The target is an archaeal restriction endonuclease, or possibly one domain of it. The site addressed by the nanobody binder spans several helices, neighbouring strands and a short loop.

Target sequence: MSTPIGEVSLTKLSKNFLVHFLKKSHAKFKLIKNAKRISQDGETHKLDFLIIDKHTNEEVGVLLKDWNRSISITVVNSFINEIKELGLSSGILIGGRFSDSARTRAEDSAKVNLITRGRMVTWLVQHGIDVEP

Starting nanobody: EVQLVESGGGLVQPGGSLRLSCTASGMISSIIKIGWYRQAPGNQRELAATILLAGLKTYADSVKGRFTISRDKNTVYLQMNSLKPEDTAVYYCHLYLFSRGLGDTDYWGQGTQVTVSS

Backbone model:
């Protein structure tokens, strides 16, 4: 018997999705929760997850924005800059919904994937994976 | 509609190099996975290399160290070095998008032949 989907925290949902998606895609990875990184100018940056590619040691940062409103292009631009300053290979920005300009900016950069809560739920259900394991 | 156009296949001697490219066009929303699968005659289609979630790269064990995948916006490249006869196959570009509607959306190219032979 499954728990109602709308009660799953974005953090738990995102971890569940990332782990299963990467495993189904045969990726070799390490997932670190609540990673802290320091940029060259000494600023501390927090990432909700850090994914490390075990073969290349490339790093992918993950930020969660659990907002009721649309996530703007300004947020995407800030994350692209953060990826650059931290020396990350790329990033994943997860939230409820994104503006059209945010989507276009992320696609043009090829550095950031935008993923919605709804899309993660749909993917898990379609692949027979319990949304609340 | 999304269309995938591959190029760069051909005939090459063992030890040679080829560079495949694939450009996605049409209604491109969010590319979740983009890369290359290959199929030799009589075999199942298998992963060669993909880029996941805008940055994670996955390679078949048989091509690690010899193949390099890279991406520039909607174009993905596969640099194939130190080619061996066992790399002979049709190479298919693969694109996976999250659709707004029901389910996944997988797109495949028509394939480009790579032949490694003396």
């Amino acid at each position: 018997m499954s728990t109602p989907i709308g009660e799953v925290s974005l953090t738990k949902l995102s971890k569940n999705f990332l782990v299963h998606f990467l495993k189904k895609s045969h990726a070799k990875f390490k997932l670190i929760k609540n990673a802290k990184r320091i940029s060259q100018d000494g600023e501390t940056h927090k990432l909700d997850f850090l994914i490390i590619d075990k073969h290349t040691n490339e790093e992918v940062g993950v930020l969660l924005k659990d907002w009721n409103r649309s996530i703007s292009i300004t947020v995407v631009n800030s994350f692209i800059n953060e990826i650059k300053e931290l020396g990350l290979s790329s990033g994943i920005l997860i939230g409820g919904r994104f503006s059209d300009s945010a989507r276009t900016r992320a696609e043009d950069s090829a550095k950031v994937n935008l993923i919605t809560r709804g899309r993660m739920v749909t993917w898990l259900v379609q692949h027979g994976i319990d949304v609340e394991p | 509609e999304v269309q995938l156009v591959e190029s760069g296949g051909g005939l090459v001697q063992p030890g040679g190099s080829l560079r495949l490219s694939c450009t996605a066009s049409g209604m491109i929303s969010s590319i979740i996975k983009i890369g290359w699968y290959r199929q030799a005659p009589g075999n199942q289609r298998e992963l060669a290399a993909t880029i996941l979630l805008a940055g994670l790269k996955t390679y078949a064990d048989s091509v690690k160290g010899r193949f390099t995948i890279s991406r520039d916006k909607n174009t993905v490249y596969l640099q194939m070095n130190s080619l061996k006869p066992e790399d002979t196959a049709v190479y298919y570009c693969h694109l996976y998008l999250f659709s707004r509607g029901l389910g996944d959306t997988d797109y495949w190219g028509q394939g480009t032949q790579v032949t490694v032979s003396s």

All structures and binding outcomes here are computed predictions, and none comes from an experiment. Numbering runs sequentially along each chain and follows no antibody scheme. Each candidate is made from, and compared with, the best design so far, called the reference.

## Candidate 1: I32M

Binder Ile32, in CDR1, rests against target Phe21. The predicted effect of I32M is a large improvement in binding over the starting design. Met32 keeps that contact and also reaches target Phe17 and Ile115, probably because its longer, unbranched side chain fits further into this hydrophobic patch. The candidate becomes the reference.

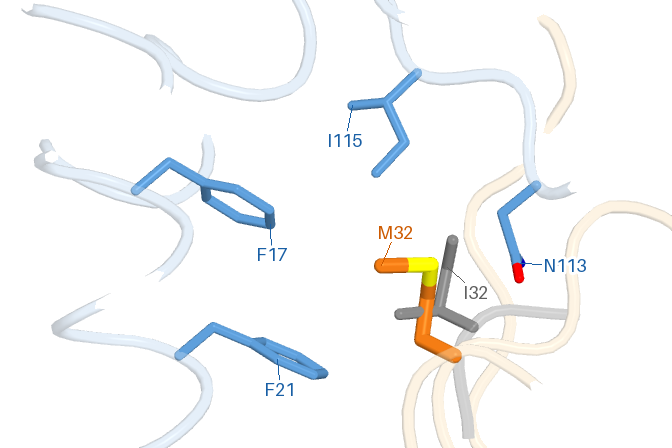
I32M beside target Phe17, Phe21 and Ile115, with the old side chain gray, the new one orange and target residues blue. These views use one predicted model apiece and draw its polar contacts as dashes; the text counts only contacts that most of the models share.

## Candidate 2: R100E

Binder Arg100, in CDR3, contacts target Arg103, hydrogen-bonds to Thr104 and forms a salt bridge with Glu107. With R100E present, the binder's hold is predicted to loosen. The glutamate only grazes target Arg103. In this pose, reversing the charge appears to remove polar contacts without supplying replacements.

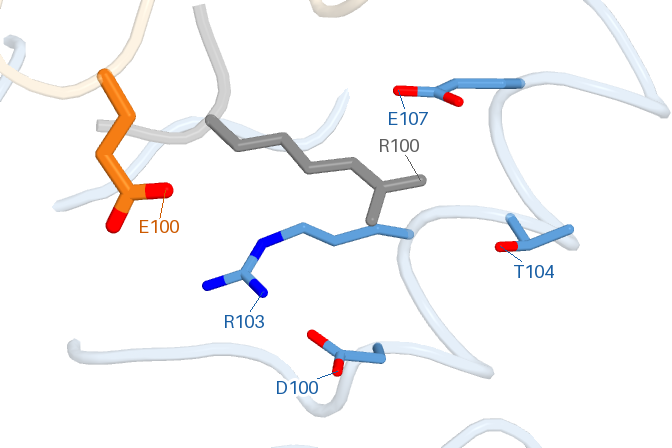
R100E near target Asp100, Arg103, Thr104 and Glu107.

## Candidate 3: M32L+F98V+L102V+D104E

Binder Met32 touches target Phe17, Phe21 and Ile115. In CDR3, Phe98 meets target Phe17, Arg119 and Trp123, Leu102 meets target Gly118 and Arg119, and Asp104 makes little contact. In terms of predicted binding, the combination is a step backward.

Leu32 retains only target Phe21, and Val98 shifts toward target Thr122. Binder Val102 loses both contacts, while Glu104 gains target His127. Uncovering target Phe17 at two positions may contribute, although no substitution is isolated.

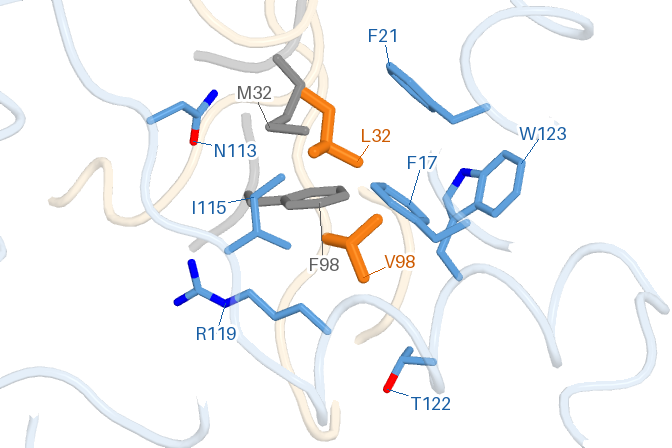
M32L+F98V with target Phe17, Phe21, Ile115, Thr122 and Trp123.

## Candidate 4: L53F+L56I

In CDR2, Leu53 lies against target Phe21, Leu22 and Ile92, and Leu56 against target Leu22, Ile51, Asp53 and Val60. The pair of substitutions improves modelled binding and is carried forward. Phe53 adds target Leu18 and Asn113, while Ile56 keeps the same partners. Fuller packing by the aromatic ring is a plausible cause, but neither change is tested alone.

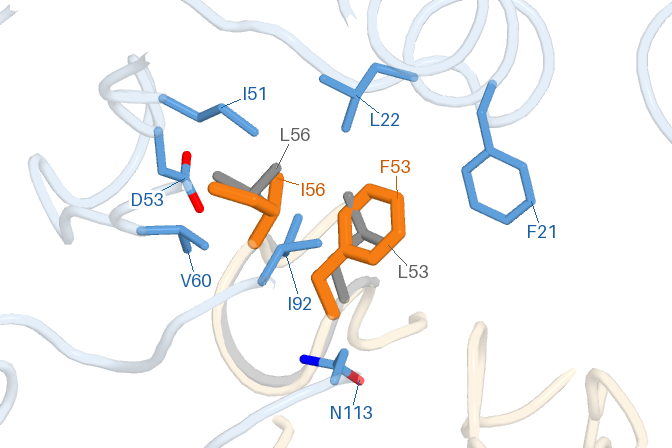
L53F+L56I among target Phe21, Leu22, Val60, Ile92 and Asn113.

## Candidate 5: A54T+I56V+K57V+F98I

In CDR2, Ala54 makes only glancing contact, Ile56 covers target Leu22, Ile51, Asp53 and Val60, and Lys57 pairs with target Glu58. Binder Phe98 sits on target Phe17, Arg119 and Trp123. With these substitutions, the hold is expected to loosen greatly.

The pose shifts. Thr54 gains target Leu22 and Ile92, but Val56 loses target Ile51 and Val60, Val57 cannot form the salt bridge, and Ile98 leaves target Phe17. The smaller side chains probably give up more than the threonine adds.

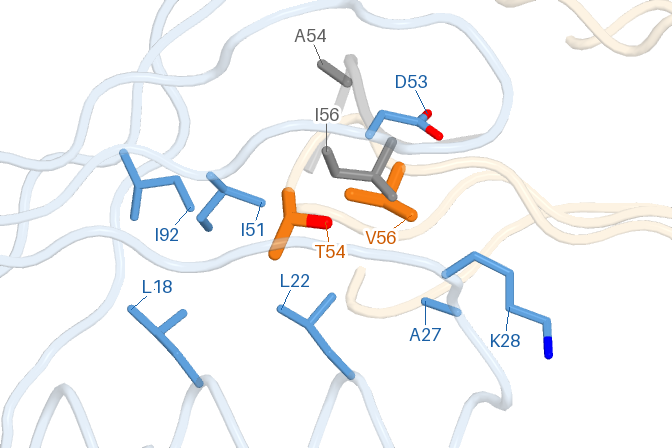
A54T+I56V with target Leu22, Ala27, Ile51, Asp53 and Ile92.

## Candidate 6: L52F+Y59P+F98W+G103A

In CDR2, Leu52 touches target Ser25 and Tyr59 touches target His55. Binder Phe98 lies on target Phe17, Arg119 and Trp123, and the Gly103 backbone bonds to that arginine. For computed binding, this set ranks below the reference.

Phe52 adds target Phe21 and Trp98 adds target Ile115, while the other two positions keep their partners. Elsewhere, hydrogen bonds to target Ser25 and Arg103 disappear. The added bulk or the proline may disturb neighbouring residues, but the contacts do not settle the cause.

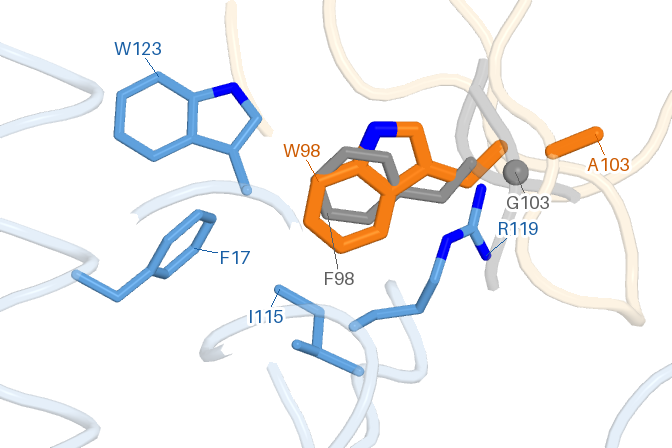
F98W+G103A beside target Phe17, Ile115, Arg119 and Trp123.

## Candidate 7: A54F+T58V+F98V+R100E

Binder Ala54 skims the surface near target Ser90 and Asn113, and Thr58 touches target His26. In CDR3, Phe98 meets target Phe17, Arg119 and Trp123, while Arg100 pairs with target Asp100 and Glu107, close to the like-charged Arg103. The predicted effect is improved binding, and all four substitutions enter the reference.

The pose shifts, and Phe54 lies against target Phe21, Leu22, Val60, Ile92 and Asn113, while binder Phe53 moves onto target Ile115. Val58 adds target Ala27, and Val98 rests on target Thr122 and Trp123. Glu100 hydrogen-bonds to target Thr116 beside Arg119.

Filling a hydrophobic hollow with Phe54 is a likely contribution, though credit cannot be separated. F98V and R100E both appeared in weaker candidates, which suggests that their effects depend on the pose or are outweighed here.

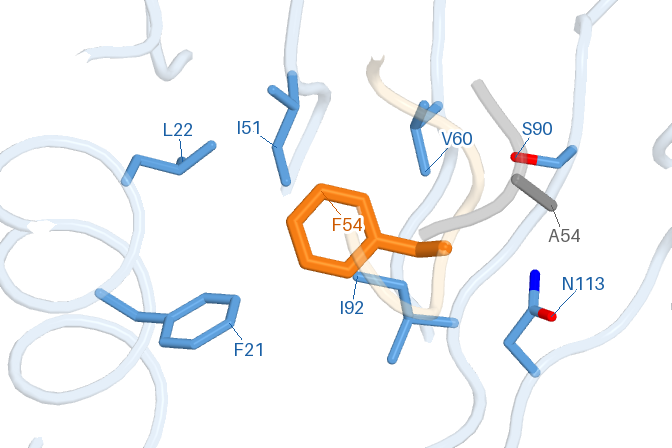
A54F among target Phe21, Leu22, Val60, Ile92 and Asn113.

## Candidate 8: S30N+M32F

In CDR1, Ser30 makes a backbone hydrogen bond to target Arg119, and Met32 covers target Phe17, Phe21 and Ile115. With both substituted, the predicted hold stays about the same, so the reference stands. Asn30 preserves the bond, and Phe32 additionally reaches target Arg119 and Trp123. Methionine may already cover the useful part of this patch.

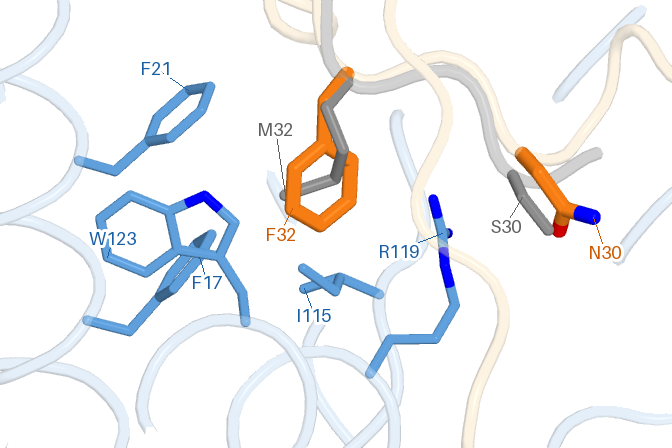
S30N+M32F with target Phe17, Phe21, Ile115, Arg119 and Trp123.

## Candidate 9: F54Y+G103P

Binder Phe54 occupies the hollow around target Leu22, Val60 and Ile92, while Gly103 brushes target Thr122 and Gln126. In predicted binding, this pair is a large step backward.

Tyr54 keeps the same partners and Pro103 makes little contact, but CDR3 loses packing on target Thr122 and its bond to Thr116, gaining backbone bonds to Gln126. The contacts alone do not explain so large a loss. A hydroxyl in nonpolar surroundings or a proline constraining the loop could be responsible.

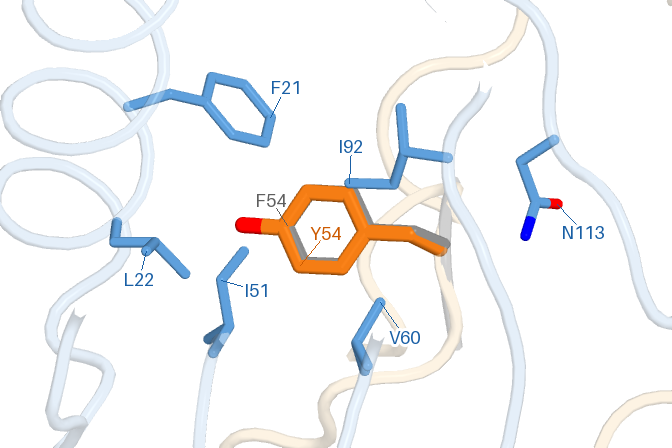
F54Y among target Phe21, Leu22, Ile51, Val60 and Ile92.

## Candidate 10: F53V+Y96S+S99Y+L102P

Binder Phe53 contacts target Phe17, Phe21, Asn113 and Ile115. In CDR3, Tyr96 hydrogen-bonds to target Trp123 and His127, while Ser99 and Leu102 graze target Thr122. These substitutions sharply reduce modelled binding. Val53 scarcely reaches target Asn113, and the other three have no stable partner. Removing aromatic side chains from two parts of the interface probably accounts for much of the loss.

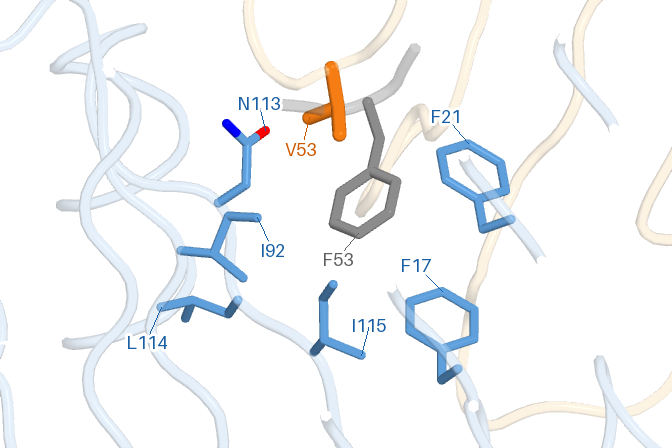
F53V near target Phe17, Phe21, Asn113 and Ile115.

## Candidate 11: S30N+F53L+F54R+E100R

Binder Phe53 and Phe54 cover the hydrophobic surface around target Phe21, while Ser30 and Glu100 both contact target Arg119. With this set present, the hold is predicted to loosen greatly.

The pose shifts. Leu53 keeps target Phe21, but Arg54 turns toward target Ala110 and Lys111. Asn30 bonds to the backbone of target Leu114, and Arg100 pairs with target Asp100 near the positive Arg103. A charged residue probably cannot replace phenylalanine in the hollow, although the other changes may contribute.

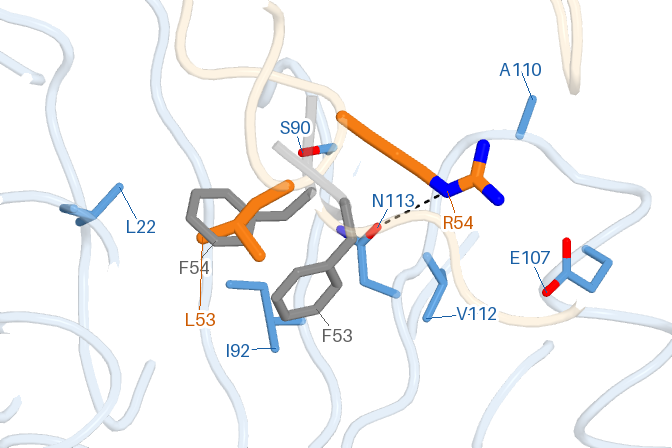
F53L+F54R with target Leu22, Ser90, Ile92, Ala110 and Asn113.

## Candidate 12: F53L+F54P+G55A+S99T

Binder Phe53 and Phe54 share target Phe21 and Asn113, whereas Gly55 and Ser99 make little or no contact. In terms of computed binding, the candidate is a setback. Leu53 retains much of its packing, Ala55 reaches target Val60, and Thr99 stays peripheral. Pro54 touches only target Asn113, so loss of the large side chain from the hollow is again a plausible cause.

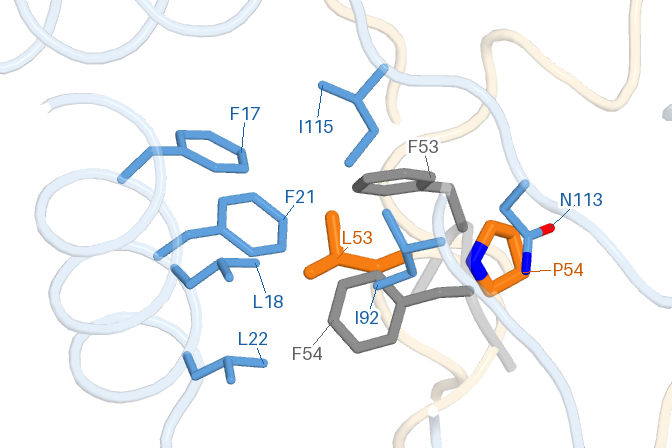
F53L+F54P with target Phe17, Phe21, Ile92, Asn113 and Ile115.

## Candidate 13: S29Y

Binder Ser29, in CDR1, lightly touches target Arg103 and Arg119. S29Y does essentially nothing to predicted binding and is not retained. Tyr29 leans on target Arg103 and makes a backbone hydrogen bond to Arg119. These contacts may be too exposed to add much.

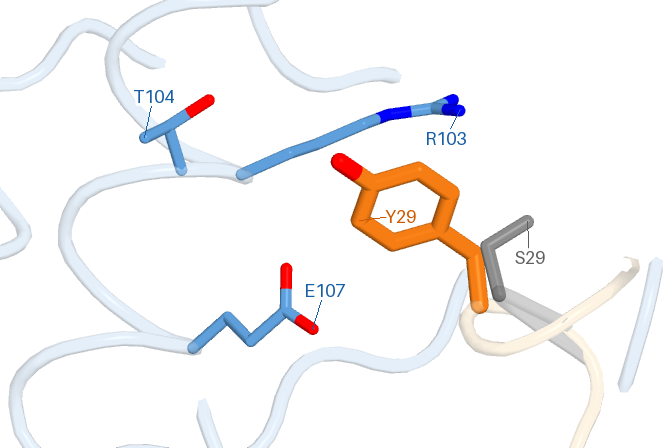
S29Y near target Arg103, Thr104 and Glu107.

## Candidate 14: M32F+Y96V

Binder Met32 covers target Phe17, Phe21 and Ile115, and Tyr96 bonds to target Trp123 and His127. With both replaced, the hold is expected to loosen. Phe32 again broadens its contacts, but Val96 has no lasting partner. Because M32F was tolerated in candidate 8, the lost interactions at position 96 are the likelier cause.

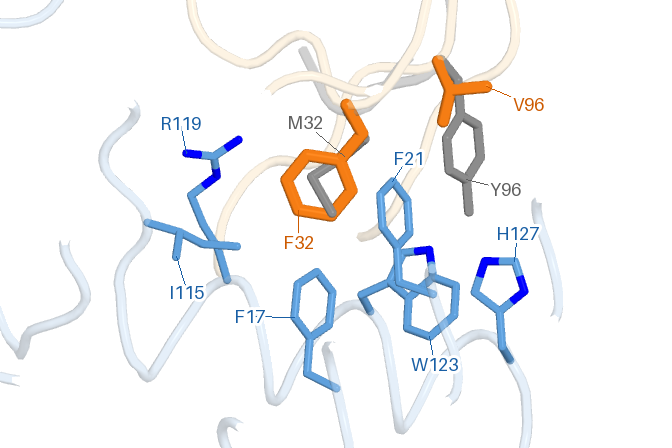
M32F+Y96V with target Phe17, Phe21, Trp123 and His127.

## Candidate 15: I56M+Y96Q+E100H+G103Y

Binder Ile56 touches target Asp53, Tyr96 bonds to target Trp123 and His127, Glu100 bonds to target Thr116, and Gly103 is peripheral. For predicted binding, the set is neither a gain nor a loss, and the reference stands.

Met56 adds target Ala27 and Gln96 preserves both hydrogen bonds, while His100 and Tyr103 make little or no contact. This suggests that polar bonding matters more than the ring at position 96, and that the contacts of binder Glu100 are dispensable or compensated.

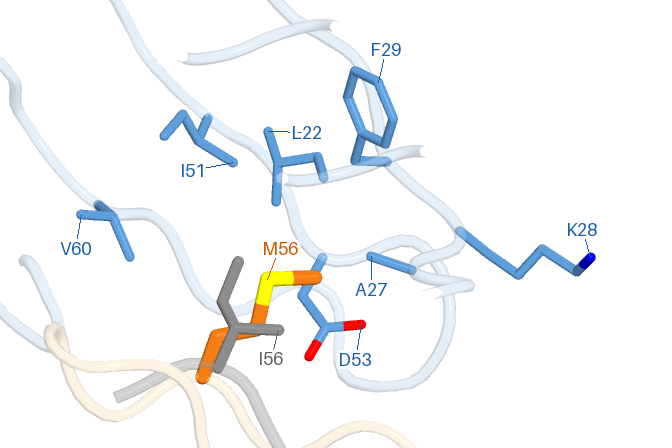
I56M near target Leu22, Ala27, Ile51 and Asp53.

## Candidate 16: S99T+D104E

Binder Ser99 grazes target Thr122, and Asp104 hydrogen-bonds to target Gln126 and His127. The pair leaves modelled binding essentially unchanged and is not kept. Thr99 remains marginal, and Glu104 bonds only to target His127. Both changes are conservative, which probably explains the tolerance.

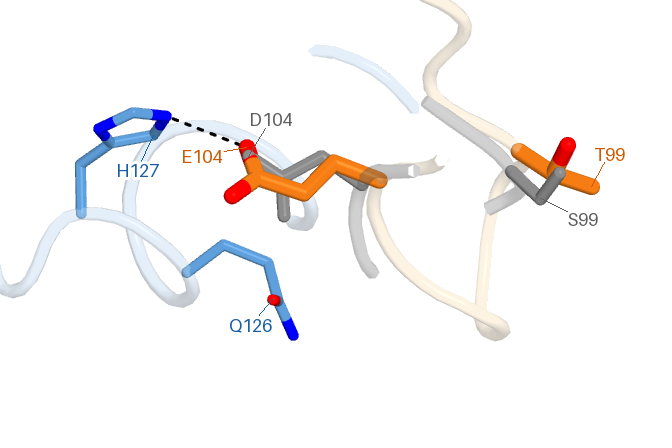
S99T+D104E with target Gln126 and His127.

## Candidate 17: S99D

Binder Ser99 has only slight contact with target Thr122. With S99D present, the hold is predicted to stay level, and the reference is retained. The aspartate is just as marginal, so its charge apparently finds nothing close enough to attract or repel.

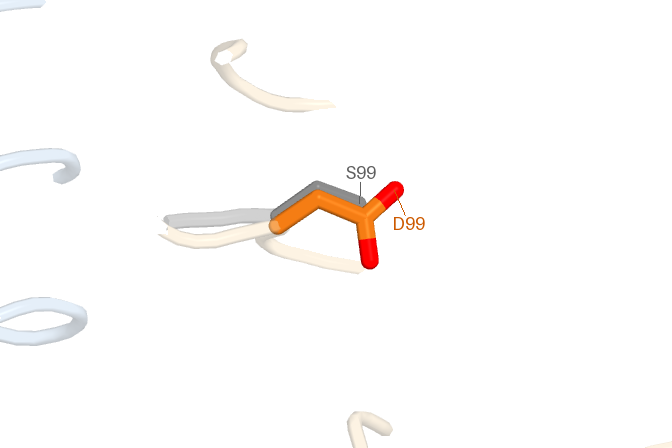
S99D, with no target residue near enough to be drawn.

## Candidate 18: S30Q+Y96D

Binder Ser30 makes a backbone bond to target Arg119, and Tyr96 engages target Trp123 and His127. In computed binding, the pair neither gains nor loses, and it is not adopted. Gln30 bonds to target Arg119 and the Leu114 backbone, while Asp96 keeps the bond to target Trp123. That bond may suffice, or the new CDR1 contacts may offset what is lost.

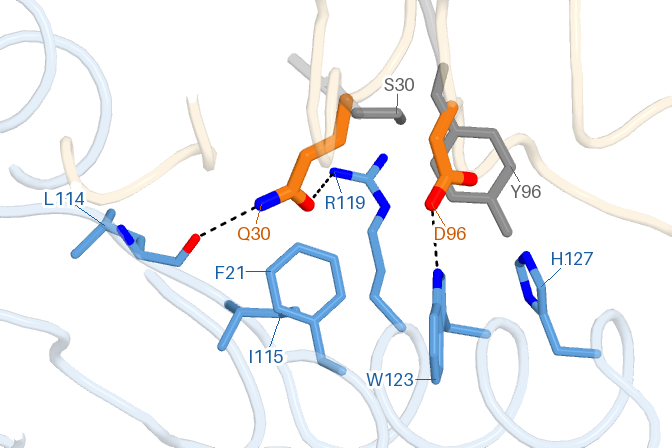
S30Q+Y96D with target Leu114, Arg119, Trp123 and His127.

## The resulting design

The best design is candidate 7, which carries I32M+L53F+A54F+L56I+T58V+F98V+R100E. It is predicted to bind far better than the starting nanobody, and its interface is modelled with confidence.

Final sequence: EVQLVESGGGLVQPGGSLRLSCTASGMISSIMKIGWYRQAPGNQRELAATILFFGIKVYADSVKGRFTISRDKNTVYLQMNSLKPEDTAVYYCHLYLVSEGLGDTDYWGQGTQVTVSS

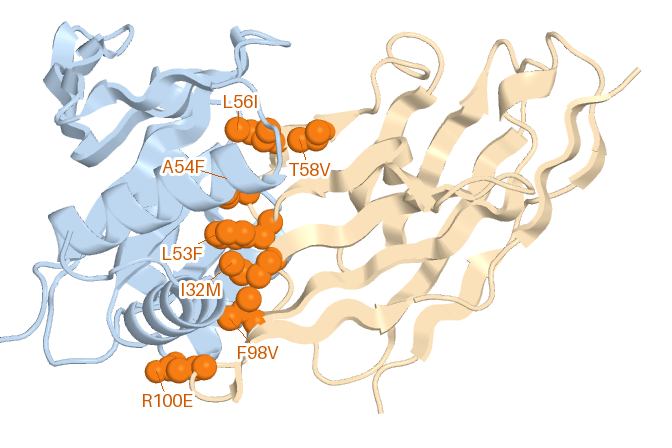
The final complex, with the target pale blue, the binder pale orange and side chains that differ from the start as orange spheres.

## What the target favors

The predictions favor hydrophobic coverage of the surface around target Phe21 by binder positions 32, 53 and 54. Position 32 needs enough reach to meet target Phe17 and Ile115. Methionine there gives the only gain traced to a single substitution, and phenylalanine appears tolerated. Phenylalanine is favored at both 53 and 54, the latter filling the hollow lined by target Leu22, Val60 and Ile92.

In CDR3, the predictions favor a side chain at position 96 that can hydrogen-bond to target Trp123, as tyrosine, glutamine and aspartate do. The preferred residue at 100 appears to depend on the pose. Binder positions 29, 30, 99 and 104 accept some variation without benefit, so extra contacts there need not help.

The changes to avoid, although each was tested only in combination, are valine at 53, tyrosine, arginine or proline at 54, and serine or valine at 96.